A methionine on one of the target's helices lies at the heart of this binding site, with alanines on one side and a valine on the other. Together they form a nonpolar strip edged by glutamines and acidic residues. The target is a hemerythrin domain-containing protein from Parasphingopyxis, and the binder is a helical miniprotein of 88 residues.

Target sequence: MRRCGGVREYSMFSNAAKLRVEHHEIAALLMQLEVAVMQAEPMPEQQLVVLRNDLARVLTAHLAFEDEVVYPELLRHPDPSIASLAREFQSEMGGLANRFAQYSSHWTASRVENDWAGFCRATKAMIAGFNERVAREDRELYALLDRLRREAA

Starting binder: GTEEIARELEELLEELLRKAKRGEEIDSKETFRRLYRIFQMAKRNPNLPERVRKVIIQLILGRMQYKYTKDFEAFERVLKKLLRKLRA

This is the structural model for those sequences.
């Protein structure tokens, strides 16, 4: 009755590899942004815009994939310990995509120029939120996916 | 500790400087991973001398500028300056 098709289990492995690559890409962009907001003076506008656009593209797609594909699949998992863990993650870390979108739309180029200190504070908070989610996902979600792989074999 | 961070940073600066002088690609995934690791170690070390912390920060900023301009000569000058500052 409980049957894991090869296609289904292969998709979970592909998702884990994709997520790990994306975590590294996002971490690199977040490091650059963190350094930029540590400076007393704003970095050149053109460079900051490119960095922010790259981050928005990668981070938004990553969070959407997790929230819309990965977590719903785990929430429907027949093993209740897996579904329970996924509910815990969603409860504690859900909404980050919306908060990032609100942050991005609020901090227009004009607002950044007129309130550098406010932008830096908000940016540090956003970075901390994402780093916490990534740390929890790496420590717990990858272990969960490895368990699913072992059980399918 | 502090000595390990400074040593890894010096080794990275020397490697990047060699690549810049040879016209080799310096924006590699491997060199970036080394810089990321150094940055994370520095964040966890509250006793890191400010001189070393500033070199790390300026290297990240310099690499971002290089990615934007592709000006090898300017980046080479930055690398030389930072290596001298680290060794001072």

At the start, Phe32, Tyr36 and Phe39 on binder helix 2 gather around that methionine, target Met31, while Lys43 forms a salt bridge with target Glu34. On binder helix 3, Ile57, Ile60 and Leu61 cover target Val35, and Met64, Gln65 and Tyr68 extend the interface toward target Met43 and Gln47. All structures and outcomes here are computed rather than measured, with each change in binding reflecting how a structure prediction model rates that variant's interface.

The first design pairs Y36S with L61I and scores about level with the start. Binder Ser36 still touches target Met31, and binder Ile61 keeps target Val35 but loses Gln39. New polar links, from binder Arg63 to target Gln32 and binder Lys67 to target Asp54, may offset the lost packing. Neither substitution is kept.

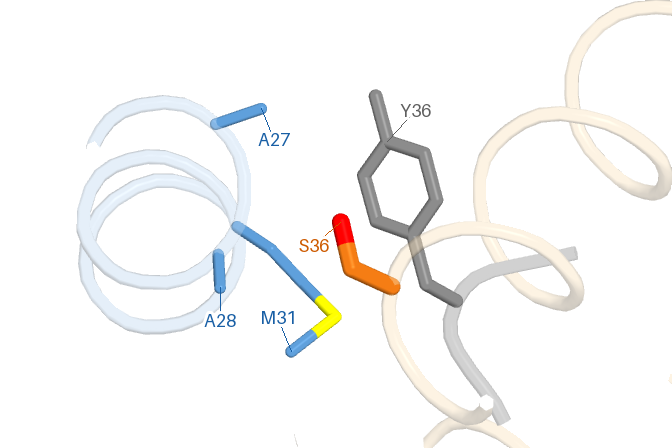
Y36S beside target Ala27, Ala28 and Met31, with the old side chain gray, the new one orange and target residues blue. Dashes in these pictures mark polar contacts in a single prediction; the text counts only contacts that most of the models share.

Combining K43Y, M64N and Q65N puts the binder far behind in the prediction. The original residues supply the salt bridge to target Glu34, packing against Gln32 and Met43, and a hydrogen bond to Gln47. Losing both a charge pair and nonpolar surface may be too costly, but the variant cannot be placed reliably, so its contacts are unknown.

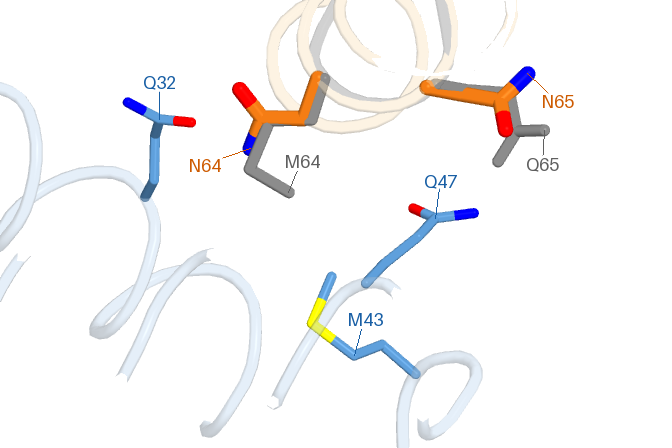
M64N and Q65N laid onto the earlier design's pose, near target Gln32, Met43 and Gln47.

A design with F39I, I57Q and Y68E also scores far below the start. Its position on the target is uncertain. It removes a ring from target Met31 and puts a polar group where isoleucine covered target Val35 and Met38, which plausibly weakens the nonpolar core, though no single substitution can be blamed.

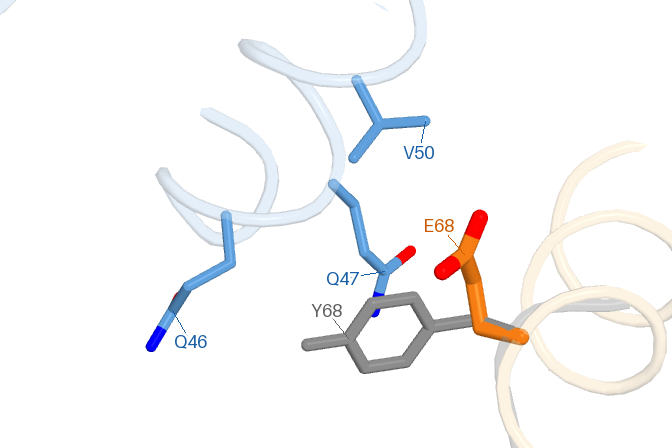
Y68E superimposed on the earlier design's pose, with target Gln46, Gln47 and Val50.

R33H with I60V comes out ahead of the start in the prediction. Binder His33 grazes target His24, where arginine had no lasting contact. Binder Val60 retains target Met31 and Val35 and adds Gln32, so the shorter side chain may let the helices settle together. The credit cannot be divided, and both substitutions enter the best design so far.

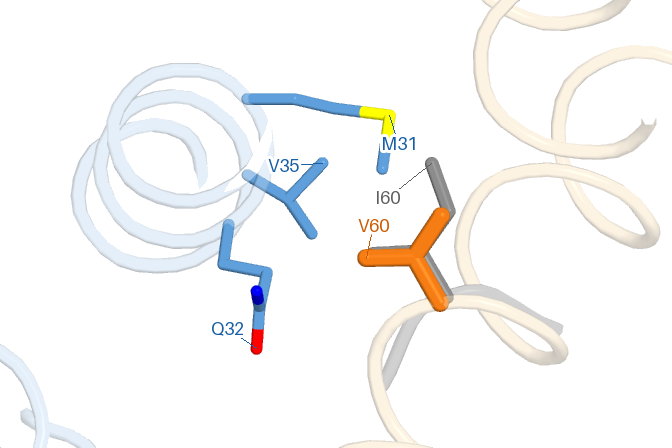
I60V against target Met31, Gln32 and Val35.

On this new background, Y36E plus L61G is predicted to be harmful. Binder Glu36 keeps target Met31 but loses Ala27, and brings a charge to a nonpolar patch. Glycine has no side chain to replace the leucine's packing on target Val35 and Gln39, and only brushes Val35. Both substitutions are dropped.

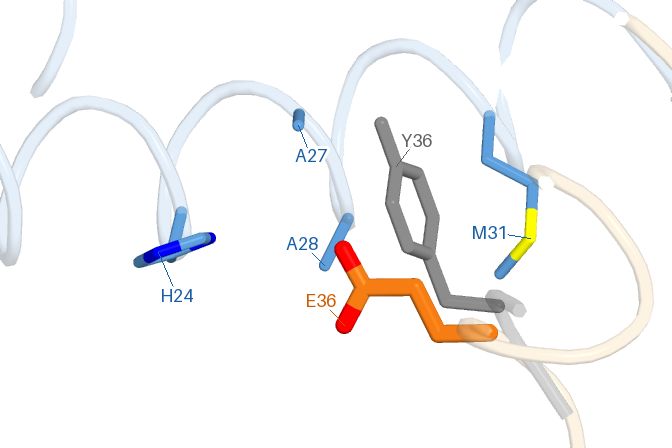
Y36E near target His24, Ala27, Ala28 and Met31.

With F39L, L61E and Y68K, the design falls far below the best so far. The model finds no dependable arrangement for the pair. The replaced residues cover target Met31, Val35 and Val50, among others, and a smaller side chain accompanied by new charges probably suits those greasy surfaces poorly.

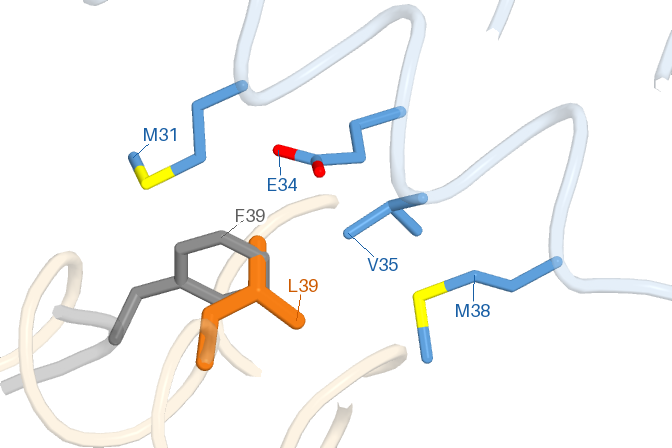
F39L with target Met31, Glu34, Val35 and Met38.

K43N and Y68F together come out behind in the prediction. Binder Phe68 preserves the packing on target Gln46, Gln47 and Val50, but lacks the hydrogen bond that tyrosine makes to Gln46 in the best design so far. Neutral Asn43 on the binder hardly reaches target Glu34. The broken salt bridge is a reasonable suspect, although this design does not isolate it.

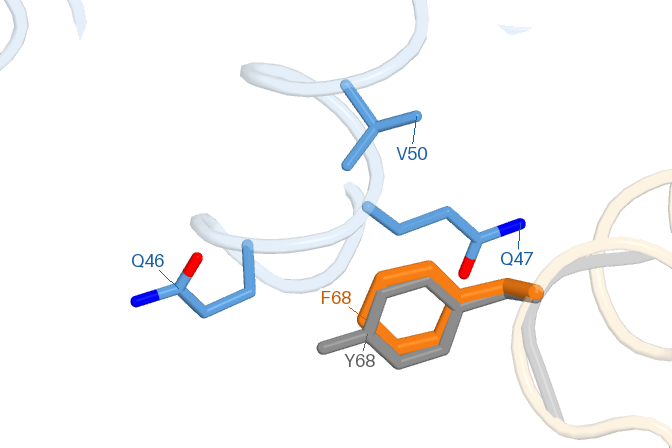
Y68F beside target Gln46, Gln47 and Val50.

The pairing of H33F and M64V scores above the best design so far. Binder Phe33 lies against target His24, Glu25 and Ala28, while the compact Val64 maintains methionine's contacts with target Gln32 and Met43. Elsewhere, binder Lys29 gains a salt bridge to target Glu25, and binder Phe32 and Arg63 both engage target Gln32. This suggests a closer fit overall, and both substitutions are carried forward.

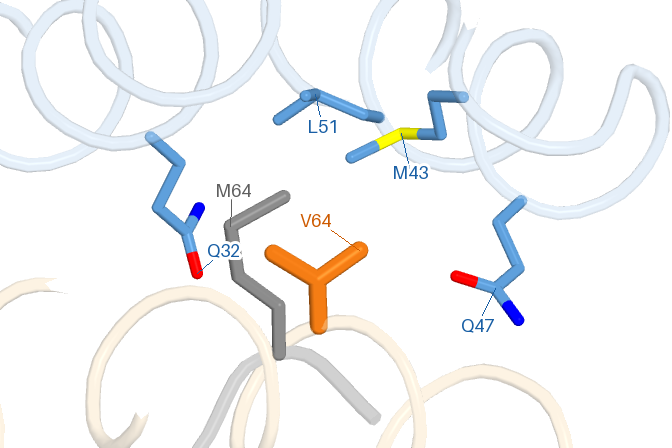
M64V among target Gln32, Met43, Gln47 and Leu51.

K43M, V60N and Y68V are jointly predicted to be very harmful. No trustworthy pose emerges, leaving only the old contacts to reason from. Methionine cannot form a salt bridge with target Glu34, and asparagine brings an amide to the spot facing target Met31 and Val35. Burying an amide without hydrogen-bond partners is generally costly, which may contribute here.

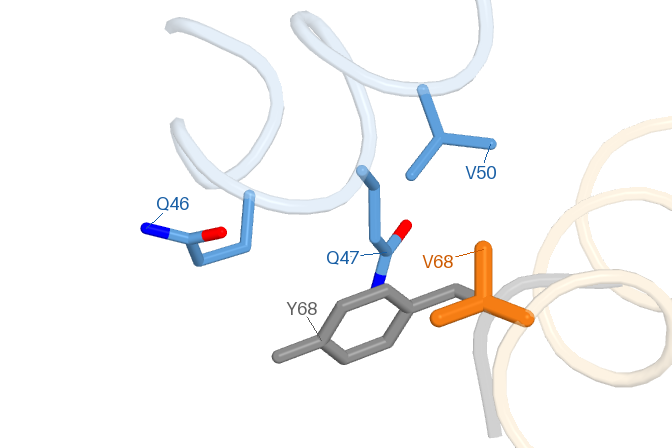
Y68V placed on the earlier design's pose, alongside target Gln46, Gln47 and Val50.

F33Y with Q65M makes no appreciable difference to the prediction. Binder Tyr33 covers target His24, Glu25 and Ala28 just as phenylalanine does, and binder Met65 rests on target Gln47 like the glutamine before it. These positions seem to tolerate replacements of similar size, but neither is adopted.

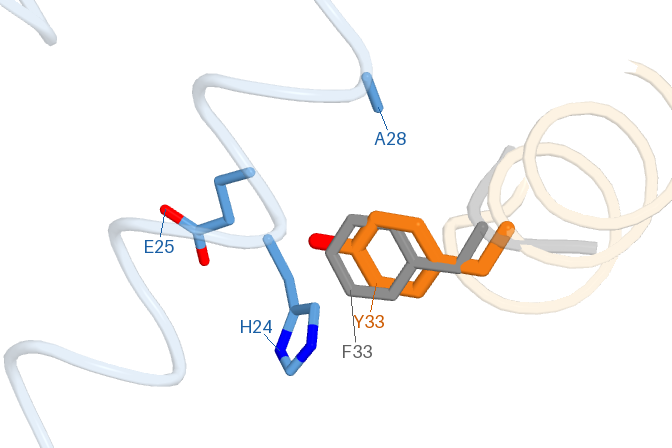
F33Y next to target His24, Glu25 and Ala28.

A design carrying F33H, Y68V and E73K comes out ahead in the prediction and becomes the best so far. Binder His33 holds only target His24, and binder Lys73, on helix 4, makes no persistent contact. Binder Val68 keeps the tyrosine's packing partners, while its neighbor Val64 now also reaches target Gln47 and Leu51. Removing the bulky ring may let helix 3 sit closer. Since Y68V is accommodated here, its earlier poor showing probably owes more to K43M or V60N.

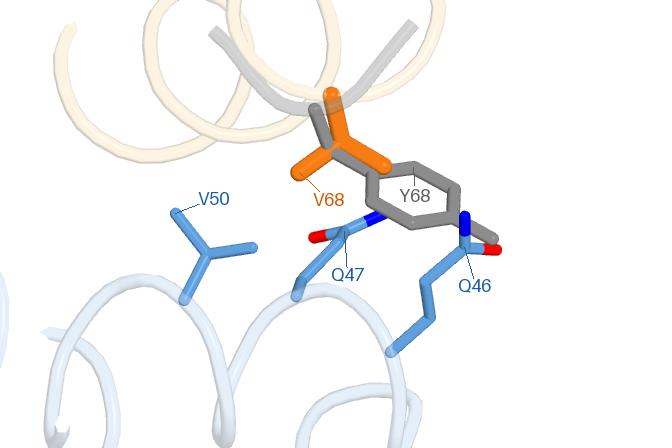
Y68V facing target Gln46, Gln47 and Val50.

K29R and K67H are predicted to be harmless together, though they bring no gain. Binder Arg29 forms a salt bridge with target Glu25, which lysine no longer holds in the best design so far. Meanwhile, binder position 67 trades its salt bridge with target Asp54 for a hydrogen bond, and binder Val64 loses target Gln47 and Leu51. The effects may cancel, and the lysines stay.

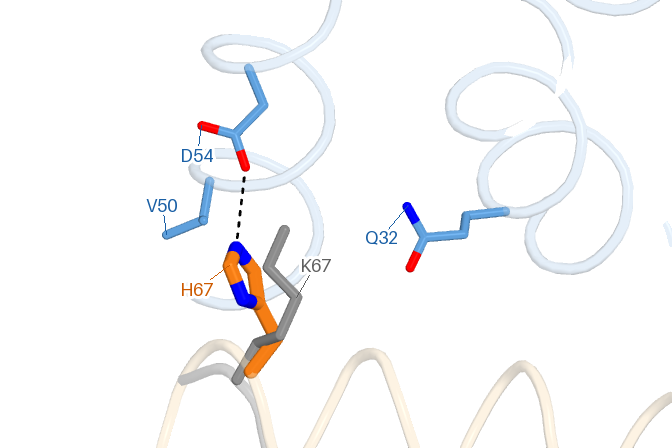
K67H with target Gln32, Val50 and Asp54.

Introducing F39W and V60L leaves the design far behind in the prediction. Binder Trp39 reaches target Met38 but leaves Glu34, and binder Leu60 loses target Gln32. Binder Ile57 also parts from target Met38, as does binder Val64 from target Leu51. Both replacements are hydrophobic but larger, so they may wedge the helices apart.

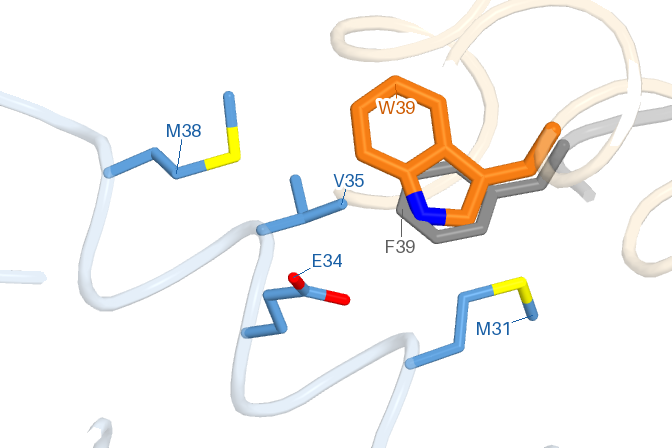
F39W against target Met31, Glu34, Val35 and Met38.

The set S28M, K29R and Y36H scores far below the best design so far. Binder Met28, in a loop, has no stable target contact, and binder Arg29 again pairs with target Glu25. Binder His36 keeps target Ala27, Ala28 and Met31 but loses His24. These modest contact changes do not explain so large a drop.

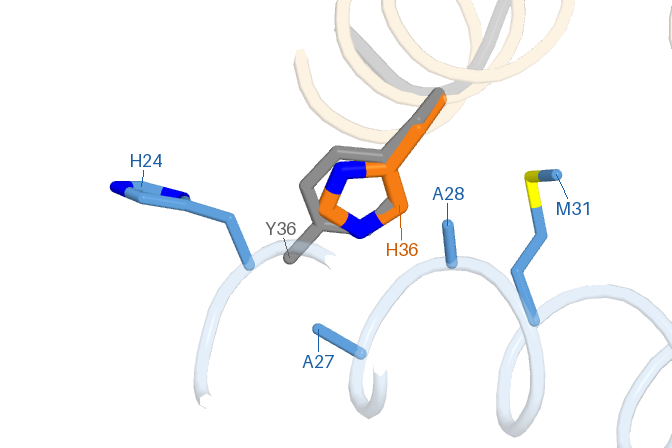
Y36H beside target His24, Ala27, Ala28 and Met31.

F39S combined with V64Q is predicted to be very harmful. Binder Ser39 only skims target Met31, giving up the ring's packing on Glu34 and Val35, and binder Ile57 loses target Met38. Binder Gln64 gains hydrogen bonds to target Gln32 and the backbone of Gln47, but these apparently cannot make up for the lost nonpolar packing.

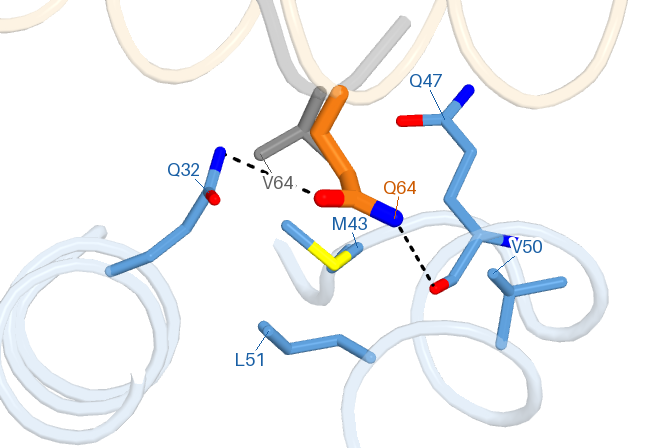
V64Q among target Gln32, Met43, Gln47, Val50 and Leu51.

The best design overall is therefore the one produced by F33H, Y68V and E73K. It differs from the start by R33H, I60V, M64V, Y68V and E73K, scores far above it, and has a confidently predicted interface.

Final binder: GTEEIARELEELLEELLRKAKRGEEIDSKETFHRLYRIFQMAKRNPNLPERVRKVIIQLVLGRVQYKVTKDFKAFERVLKKLLRKLRA

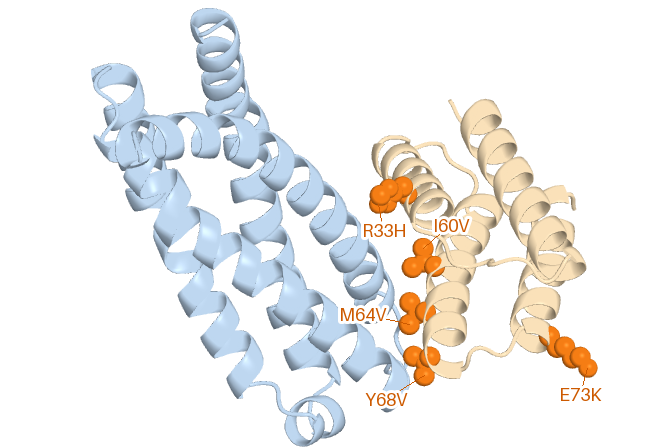
The whole final complex, with the target pale blue, the binder pale orange and the side chains that differ from the start as orange spheres.

Against this target, the predictions favor a closely fitted nonpolar cover over Met31 and Val35, supplied by binder Phe32, Tyr36, Phe39, Val60 and Leu61, with Ile57 on target Met38. Phenylalanine looks the safest choice at binder position 39, since every design that replaces it falls far behind, although always with other substitutions present. Position 36 is less clear: tyrosine is retained, the design with serine holds level, and those with glutamate or histidine fall back.

Along binder helix 3, the favored design has compact valines at 60, 64 and 68, carrying the packing out to target Val50 and Leu51. Its rim is polar and complementary, with binder Lys43 paired to target Glu34, binder Arg63 to target Gln32, and binder Lys67 to target Asp54. Binder positions 33 and 65 appear more forgiving. The predictions disfavor combinations that put polar or charged residues at binder positions 57, 60 or 61, remove the positive charge at 43, or crowd the center with larger side chains at 39 and 60.